# Side-chain swaps in a minibinder against PhoU

The target was the phosphate-specific transport system accessory protein PhoU from Chloroflexota.

Target sequence: MRARFHFDEDLGTLSAELQHLGHMATRAVNEAFSALREHDSERARQVIANDQRINEAERDIETHALRLIATQQPVATDMRRLVVTIEIAGELERIADYAKGIARAVIRDAASLPETIPAEMVQMAQMATTMLTTALEAFVTHDVARAEAIGPVDDDVDALYEQVEKTLLRQMTHDPAASAWVPGALFSAYYLERVADRATNIAERVVYLVNARLVDFNP

Starting binder sequence: MSEAVEEIKYVLKHGTPQEIAKVIDKWADKDVDKEELKELFEAVLESDEFGPFAKAVAQYKLEILKS

Predicted complex (target, then binder):
Amino acid sequence: MRARFHFDEDLGTLSAELQHLGHMATRAVNEAFSALREHDSERARQVIANDQRINEAERDIETHALRLIATQQPVATDMRRLVVTIEIAGELERIADYAKGIARAVIRDAASLPETIPAEMVQMAQMATTMLTTALEAFVTHDVARAEAIGPVDDDVDALYEQVEKTLLRQMTHDPAASAWVPGALFSAYYLERVADRATNIAERVVYLVNARLVDFNP
Amino acid sequence: MSEAVEEIKYVLKHGTPQEIAKVIDKWADKDVDKEELKELFEAVLESDEFGPFAKAVAQYKLEILKS
């Protein structure tokens, strides 16, 4: 069995790895959406190319945490930290997958995308990434109140998605050429809503870490 | 035909755009046969039973699966 201060060093390393994964996933979302707004296929290709690093980082975190569980037999708060770390790493990898989905739509549709996308999509992206960074900061600081504040914001993102859906479908009805890009844009808006939902999952895990009790921000 | 393909087909035919996005996302992380999905989307494009949005989605997803 390893000495306690070596285990504490491993927990610190794991936390730093998770924070780095969080920064990469957040950047992937921001870059994918910027590529959508700017019709920037090269930026979109970089999001897709960088996804390999995100997947490897997530897998390394899971392997590291599982090895600590298997070799150290942690209890109580230490077990919760390791379980929460694994679950948050999984959420971040799924968030990065949604960013990759947005980037694929850009690569397919760059030539046909309209000059401007719905303003509500811009609001969704800003809110979803703010929710994500807030959830990750709450994890680092064990800030339950900050984590709990994220739940109501997700309802606002859902409402914006409904507005975007109506706008995009109306455009497809009025312009046959819009069928070339509307599905990709609609899936991109849906993916932003999914990012926000995943941020609430991360926030729920922060509450579990501190309180030893799961909550459901989306009943 | 698999459970995933049957559900996706049903929703493409009868669902709202949000329901279509949701069902495709539901199965995206699962071990679904990519060749069955390609066959489904190709059949959707050739059928008169699906509306223009469902066909646009089928074309979009088929191109993703082939890339």

All structures and binding outcomes described here were computed, and none was measured in an experiment.

## Gln18 to Lys

Swapping Gln18 to Lys in binder helix 2 gave a variant predicted to bind better than the starting design. Both residues lay against target Tyr161 and made a backbone hydrogen bond to target Glu165, so the contacts did not explain the gain. A positive charge may have suited this acidic stretch of the target. The variant became the parent, the design on which further swaps were made.

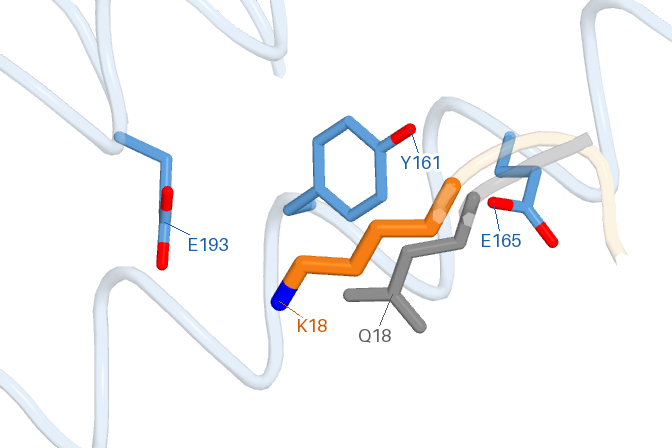
Gln18 to Lys beside target Tyr161, Glu165 and Glu193, with the old side chain in gray, the new one in orange and target residues in blue. Throughout, dashed lines are the polar contacts of just the one model drawn; only those that persist from model to model count as bonds in the text.

## Ala56 to Ile

With Ala56 changed to Ile in helix 4, the binder was predicted to bind far worse. The alanine methyl group had rested against target Met172 and Pro183, whereas the variant could not be placed reliably on the target. A bulky, branched side chain probably did not fit there. The parent was kept.

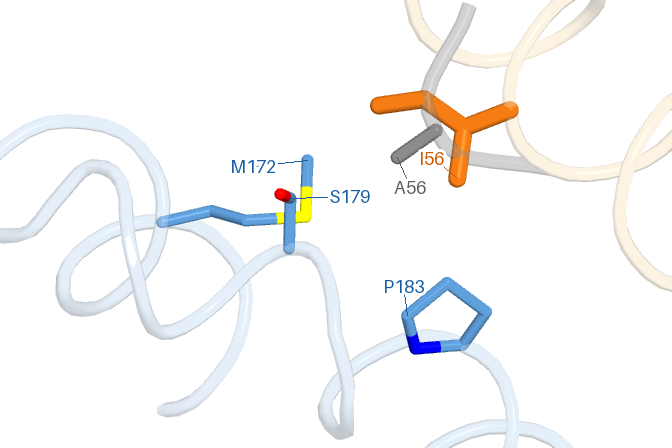
Ala56 to Ile, with target Met172, Ser179 and Pro183.

## Pro17 to His, Lys18 to Ile and Ala56 to Met

The variant combining Pro17 to His, Lys18 to Ile and Ala56 to Met was predicted to bind far worse and was dropped. It yielded no dependable model of the complex. In the parent, Pro17 had touched target Glu165 and Leu169, Lys18 had met target Tyr161 and Glu165, and Ala56 had sat against target Met172 and Pro183. Both contacting helices were altered at once, so no single swap could be blamed.

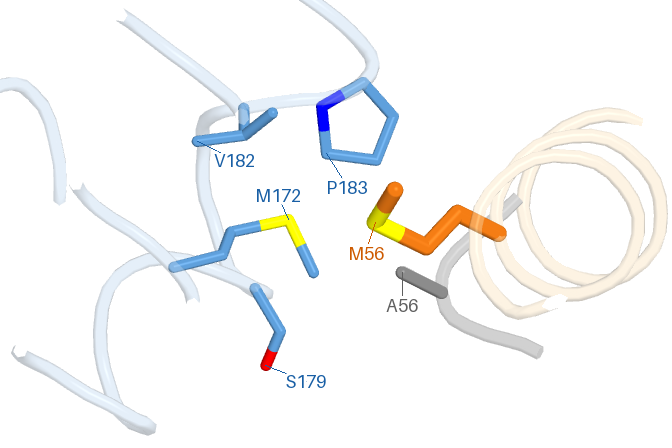
Ala56 to Met, with target Met172, Ser179, Val182 and Pro183.

## Ala21 to Val, Tyr60 to Glu and Lys61 to Tyr

Predicted binding was worse when Ala21 was changed to Val, Tyr60 to Glu and Lys61 to Tyr. Val21 kept the alanine's contacts with target Phe187 and Tyr190 and added Leu186, while Tyr61 leaned on target Phe187, which the lysine had only grazed.

Binder Tyr60 had spanned target Arg108, Pro183, Gly184 and Phe187. Glu60 instead formed a salt bridge with target Arg108 and a hydrogen bond to the Gly184 backbone, but sat near the like charge of target Asp109. Binder Glu63 also lost its bridge to Arg108. These costs may have outweighed the new contacts, although no swap was isolated. The parent stayed.

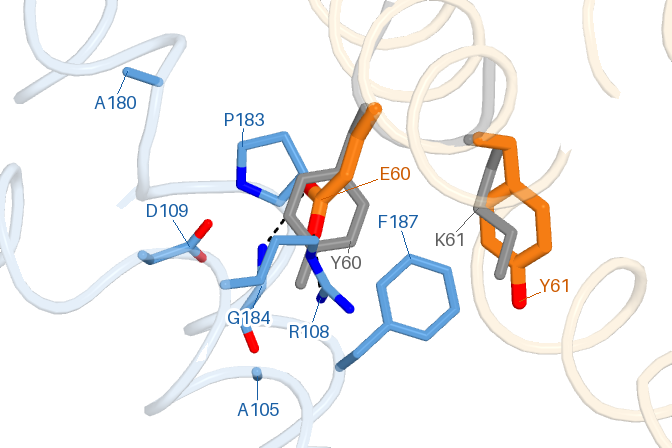
Tyr60 to Glu and Lys61 to Tyr, with target residues including Arg108, Asp109, Gly184 and Phe187.

## Ala56 to Gln

The single swap of Ala56 to Gln was predicted to make binding worse and was not retained. Glutamine still touched target Met172 but exchanged Pro183 for Ser179, and binder Lys22 gained a contact with target Tyr190. The flexible glutamine seemed easier to accommodate than isoleucine, yet both results suggested that this site preferred a small residue.

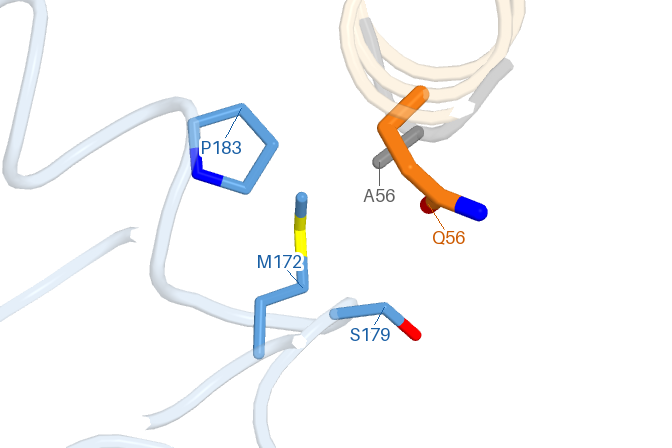
Ala56 to Gln, with target Met172, Ser179 and Pro183.

## Glu63 to Asp

Shortening Glu63 to Asp in helix 4 produced a variant predicted to bind far better. Either acid lay against target Arg108 and formed a salt bridge with it, and the differences appeared elsewhere along the helix. Binder Tyr60 reached target Ala105, Lys61 settled against target Phe187, and Ile64 met target Arg104. Being one methylene shorter, aspartate may have drawn helix 4 closer while preserving the charge pair. This variant, carrying Lys18 and Asp63, became the parent.

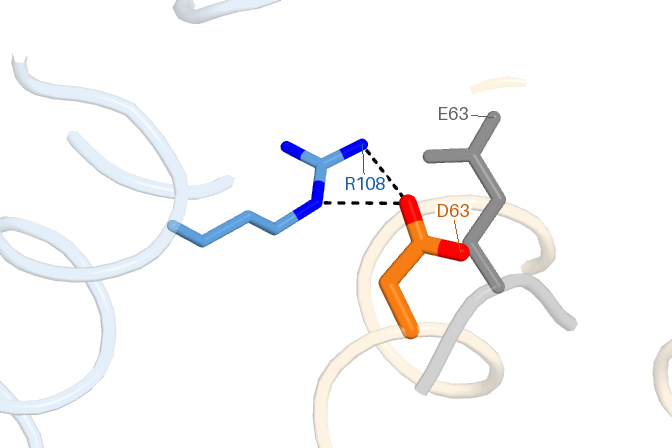
Glu63 to Asp, with target Arg108.

## Glu6 to Lys, Ile24 to Phe and Val57 to Thr

Together, Glu6 to Lys, Ile24 to Phe and Val57 to Thr left predicted binding about the same. Position 6, in helix 1, had no lasting contact with the target in either form, and positions 24 and 57 both stayed against target Phe187. Binder Asp25 gained a salt bridge with target Arg94 and a hydrogen bond to target Tyr190, and binder Phe53 reached target Pro183. These additions brought no clear net benefit, and the parent was unchanged.

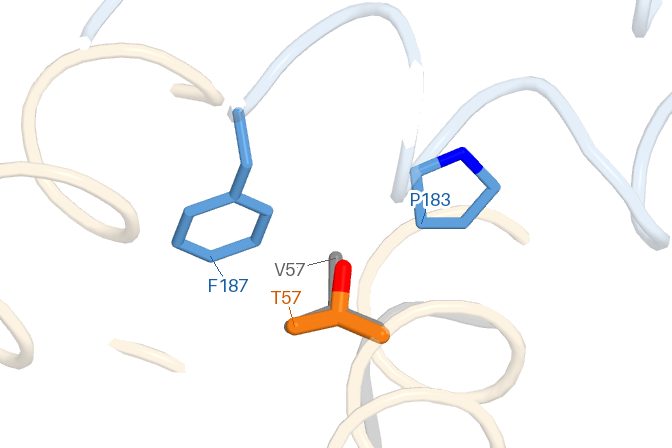
Val57 to Thr, with target Pro183 and Phe187.

## Tyr60 to Lys

Replacing Tyr60 with Lys gave a binder predicted to bind worse. The tyrosine had covered target Ala105, Arg108, Pro183, Gly184 and Phe187. Lysine retained only Pro183 from that patch, adding a salt bridge with target Asp109 and a hydrogen bond to the backbone of target Ala180. Contacts on binder helix 2 also changed, with Lys18 pairing with target Glu193 and Asp25 leaving target Tyr98. The new polar contacts apparently could not replace the broad surface of the ring, and Tyr60 was kept.

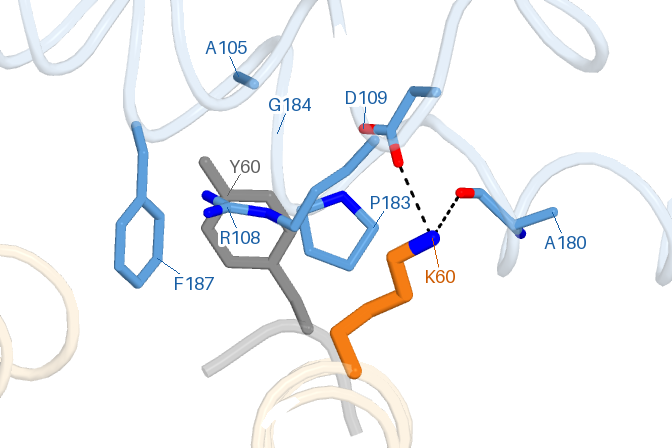
Tyr60 to Lys, with target residues including Asp109, Ala180, Pro183 and Phe187.

## Lys18 to Ile, Lys22 to Thr and Asp63 to Glu

A variant with Lys18 to Ile, Lys22 to Thr and Asp63 to Glu was predicted to bind far worse and was set aside. Its position on the target was uncertain. In the parent, Lys18 had formed a salt bridge with target Glu162, which isoleucine could not make, while Lys22 had only brushed target Tyr190. Restoring Glu63 opposite target Arg108 undid a large earlier gain. However, earlier designs with Glu63 had still docked, so one or both helix 2 swaps probably contributed too.

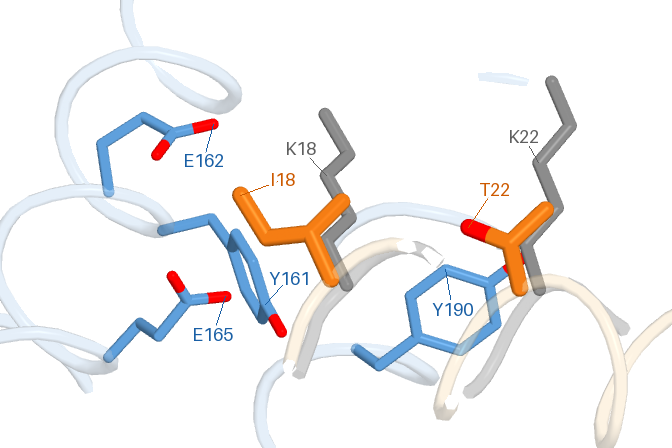
Lys18 to Ile and Lys22 to Thr, with the variant overlaid on the parent's pose beside target Tyr161, Glu162, Glu165 and Tyr190.

## Ala21 to Trp, Asp25 to Tyr and Phe53 to Met

Changing Ala21 to Trp, Asp25 to Tyr and Phe53 to Met made predicted binding far worse, and no reliable bound arrangement emerged. Ala21 had nestled against target Phe187 and Tyr190, Asp25 had hydrogen-bonded to target Tyr98, and Phe53 had covered target Leu169, Met172 and Leu186. Large rings on successive turns of helix 2 may have crowded the target's own aromatic residues, but their effect could not be separated from that of Met53. None of the swaps was kept.

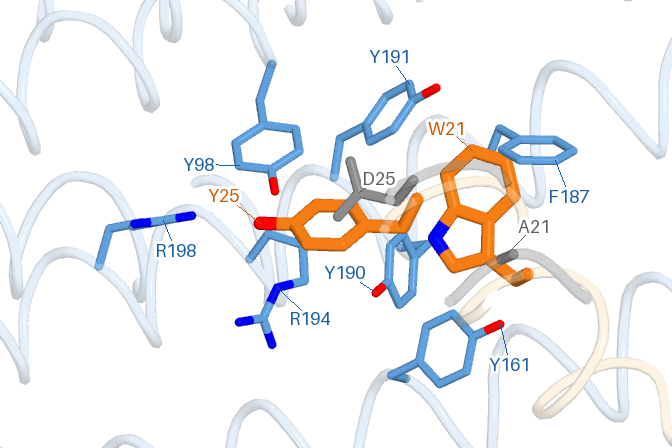
Ala21 to Trp and Asp25 to Tyr, with the variant overlaid on the parent's pose near target residues including Tyr98, Phe187, Tyr190 and Arg194.

## Tyr60 to Asp

The Tyr60 to Asp variant was predicted to bind far worse than the parent and was discarded. Aspartate formed a salt bridge with target Arg108 and still touched Phe187, but no longer reached target Ala105, Pro183 or Gly184. The losses extended to binder helix 2, where Pro17, Ile24 and Asp25 stopped packing against target Glu165, Phe187 and Tyr98, respectively. As with lysine, a charge pair seemed a poor substitute for the aromatic ring.

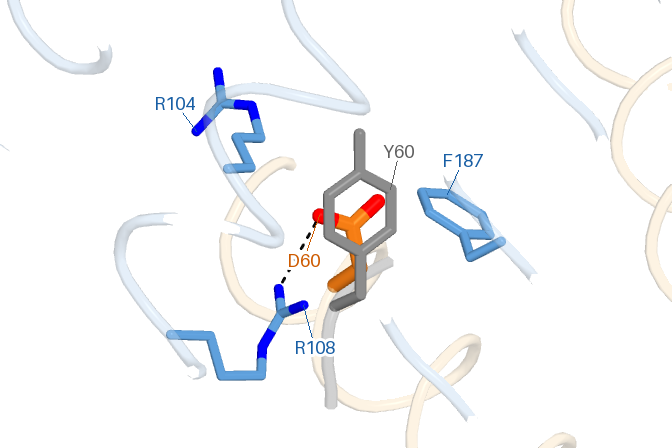
Tyr60 to Asp, with the parent overlaid on the new pose beside target Arg104, Arg108 and Phe187.

## Asp25 to Met

Predicted binding was far worse after the swap of Asp25 to Met in helix 2. Aspartate had lain against target Tyr98 and Tyr190, with a hydrogen bond to the former. Methionine instead contacted target Leu186, Phe187 and Tyr190, with a backbone hydrogen bond to Tyr190, and the binder shifted. Its Asp29 took over the contact with target Tyr98, but Pro17 lost target Glu165 and Leu169, and Lys18 lost target Tyr161. The aspartate's polar contact may therefore have helped hold the helix in register. The parent was retained.

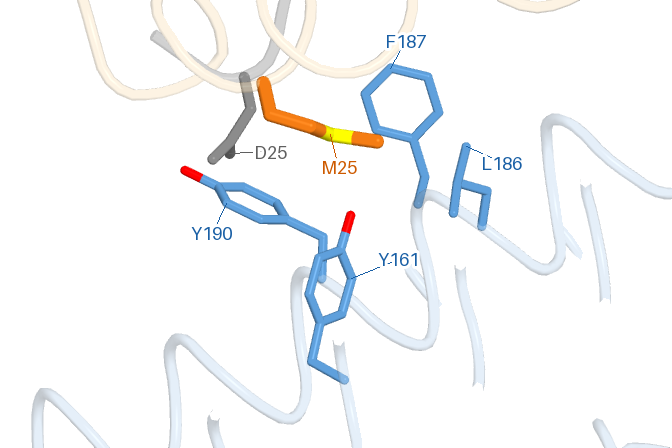
Asp25 to Met, with the parent overlaid on the new pose beside target Tyr161, Leu186, Phe187 and Tyr190.

## Ala56 to Val, Tyr60 to Arg and Lys61 to Ala

With Ala56 to Val, Tyr60 to Arg and Lys61 to Ala, all in helix 4, the binder was predicted to bind far worse. It could not be docked with confidence and was not carried forward. The swaps enlarged the residue facing target Met172 and Pro183, removed the ring spanning target Arg108 and Phe187, and trimmed another side chain that had touched Phe187. Earlier single swaps made positions 56 and 60 plausible causes, though their shares here were unknown.

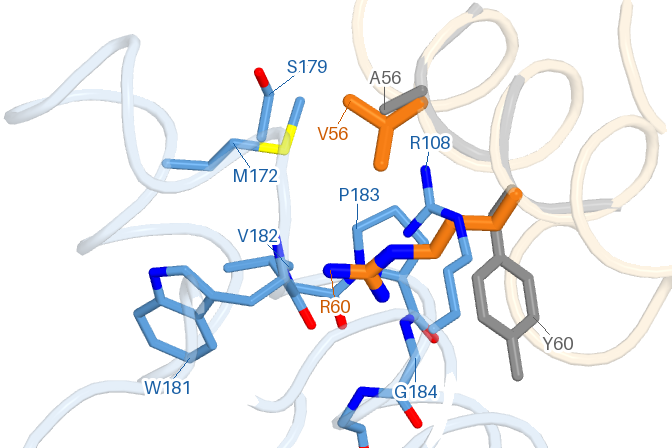
Tyr60 to Arg and Ala56 to Val, with the variant overlaid on the parent's pose near target residues including Arg108, Met172, Pro183 and Gly184.

## Ile64 to Glu

Swapping Ile64 to Glu made little difference to predicted binding. Isoleucine had rested on target Arg104 and Arg108, whereas glutamate only skimmed Arg108 and formed no salt bridge despite its complementary charge. Elsewhere, binder Lys18 gained a bridge to target Glu193, while Asp25 lost target Tyr98 and Ala56 lost target Pro183. Gains and losses may have balanced, and the parent kept Ile64.

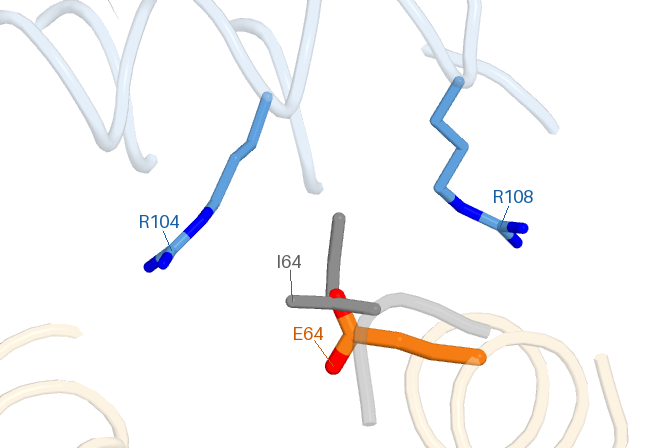
Ile64 to Glu, with target Arg104 and Arg108.

## Lys61 to Arg

The Lys61 to Arg variant was predicted to bind about as well as the parent. Both long, positively charged side chains lay against target Phe187, and the larger head group of arginine found no new partner. The two appeared interchangeable here, and lysine stayed.

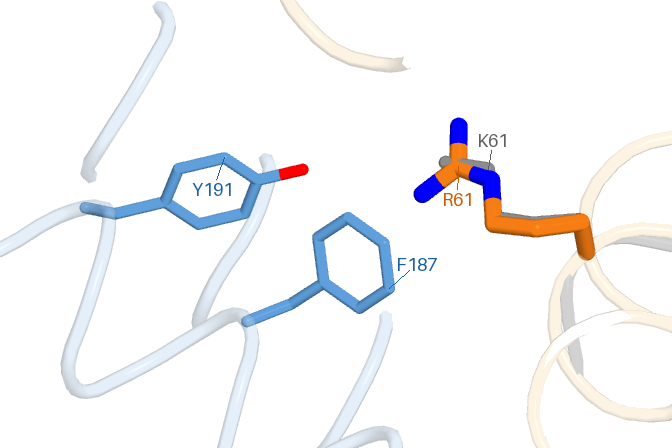
Lys61 to Arg, with target Phe187 and Tyr191.

## Val11 to Ala, Ile24 to Phe and Val57 to Thr

Combining Val11 to Ala, Ile24 to Phe and Val57 to Thr gave a variant predicted to bind better, and it became the parent. Position 11, in helix 1, made no persistent target contact before or after, while Phe24 and Thr57 met target Phe187 as their predecessors had. Binder Lys22 came to rest on target Tyr190, Asp25 gained a hydrogen bond to that tyrosine, and Phe53 reached target Pro183. Binder Asp29 also no longer sat near the like charge of target Asp97.

The same swaps at positions 24 and 57 had been neutral alongside Glu6 to Lys. The helix 1 swap therefore seemed to matter, perhaps through the binder's own packing, but whether Ala11 helped or Lys6 had masked a benefit was unresolved.

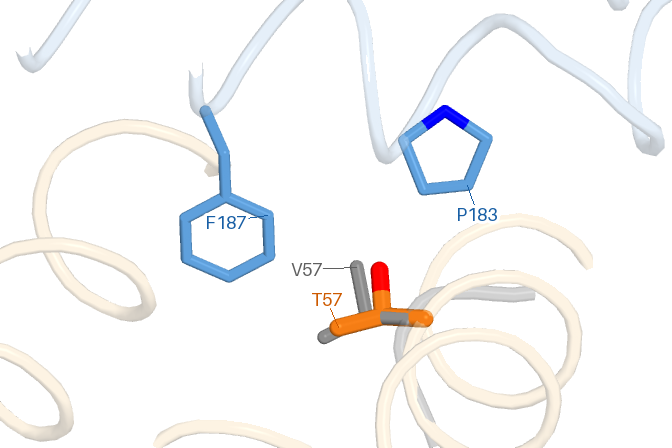
Val57 to Thr, shown against target Pro183 and Phe187.

## Lys22 to Met

Predicted binding was essentially unchanged by Lys22 to Met in helix 2. Methionine lay against target Tyr190 just as lysine had, suggesting that this contact relied more on a long side chain than on its charge. The swap was not adopted.

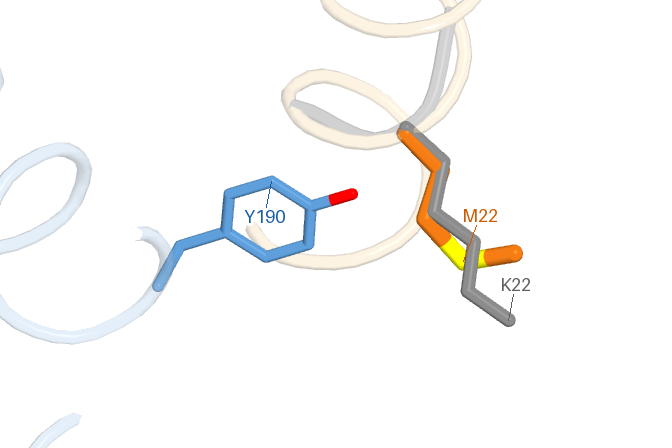
Lys22 to Met, with target Tyr190.

## The final design and the target's preferences

The best design carried Val11 to Ala, Gln18 to Lys, Ile24 to Phe, Val57 to Thr and Glu63 to Asp. It was predicted to bind far better than the starting design, and its interface was modelled with confidence.

Final binder sequence: MSEAVEEIKYALKHGTPKEIAKVFDKWADKDVDKEELKELFEAVLESDEFGPFAKATAQYKLDILKS

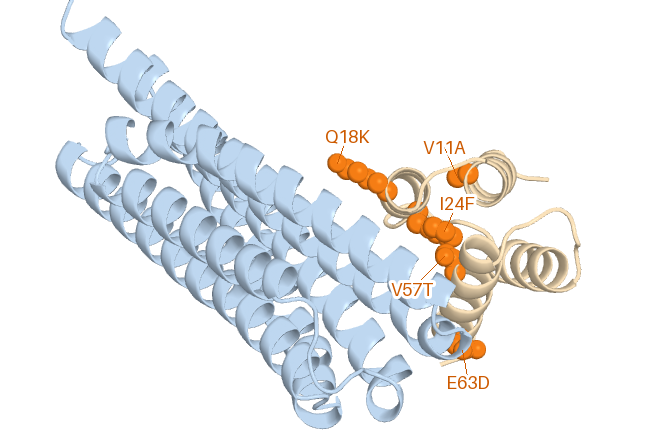
The whole final complex, with the target in pale blue, the binder in pale orange and the side chains that differ from the start as orange spheres.

The predictions favored a binder whose helices 2 and 4 surrounded target Phe187, using Ala21, Phe24, Thr57, Tyr60 and Lys61. On helix 4, they favored a broad aromatic ring at position 60, a small alanine at 56 against target Pro183, and the shorter acid at 63 for target Arg108. Binder Phe53 covered the nonpolar patch of target Leu169, Met172 and Leu186, although it was never varied alone. On helix 2, they favored lysine at 18 near target Glu162 and Glu165, and aspartate at 25, which in the final model hydrogen-bonded to target Tyr98 and Tyr190 and paired with target Arg194.

Binder positions 22, 61 and 64 tolerated Met, Arg and Glu, respectively. The predictions argued against adding bulk at 56, replacing the ring at 60 with a charge of either sign, or putting a large nonpolar residue at 25, even where those swaps created new contacts.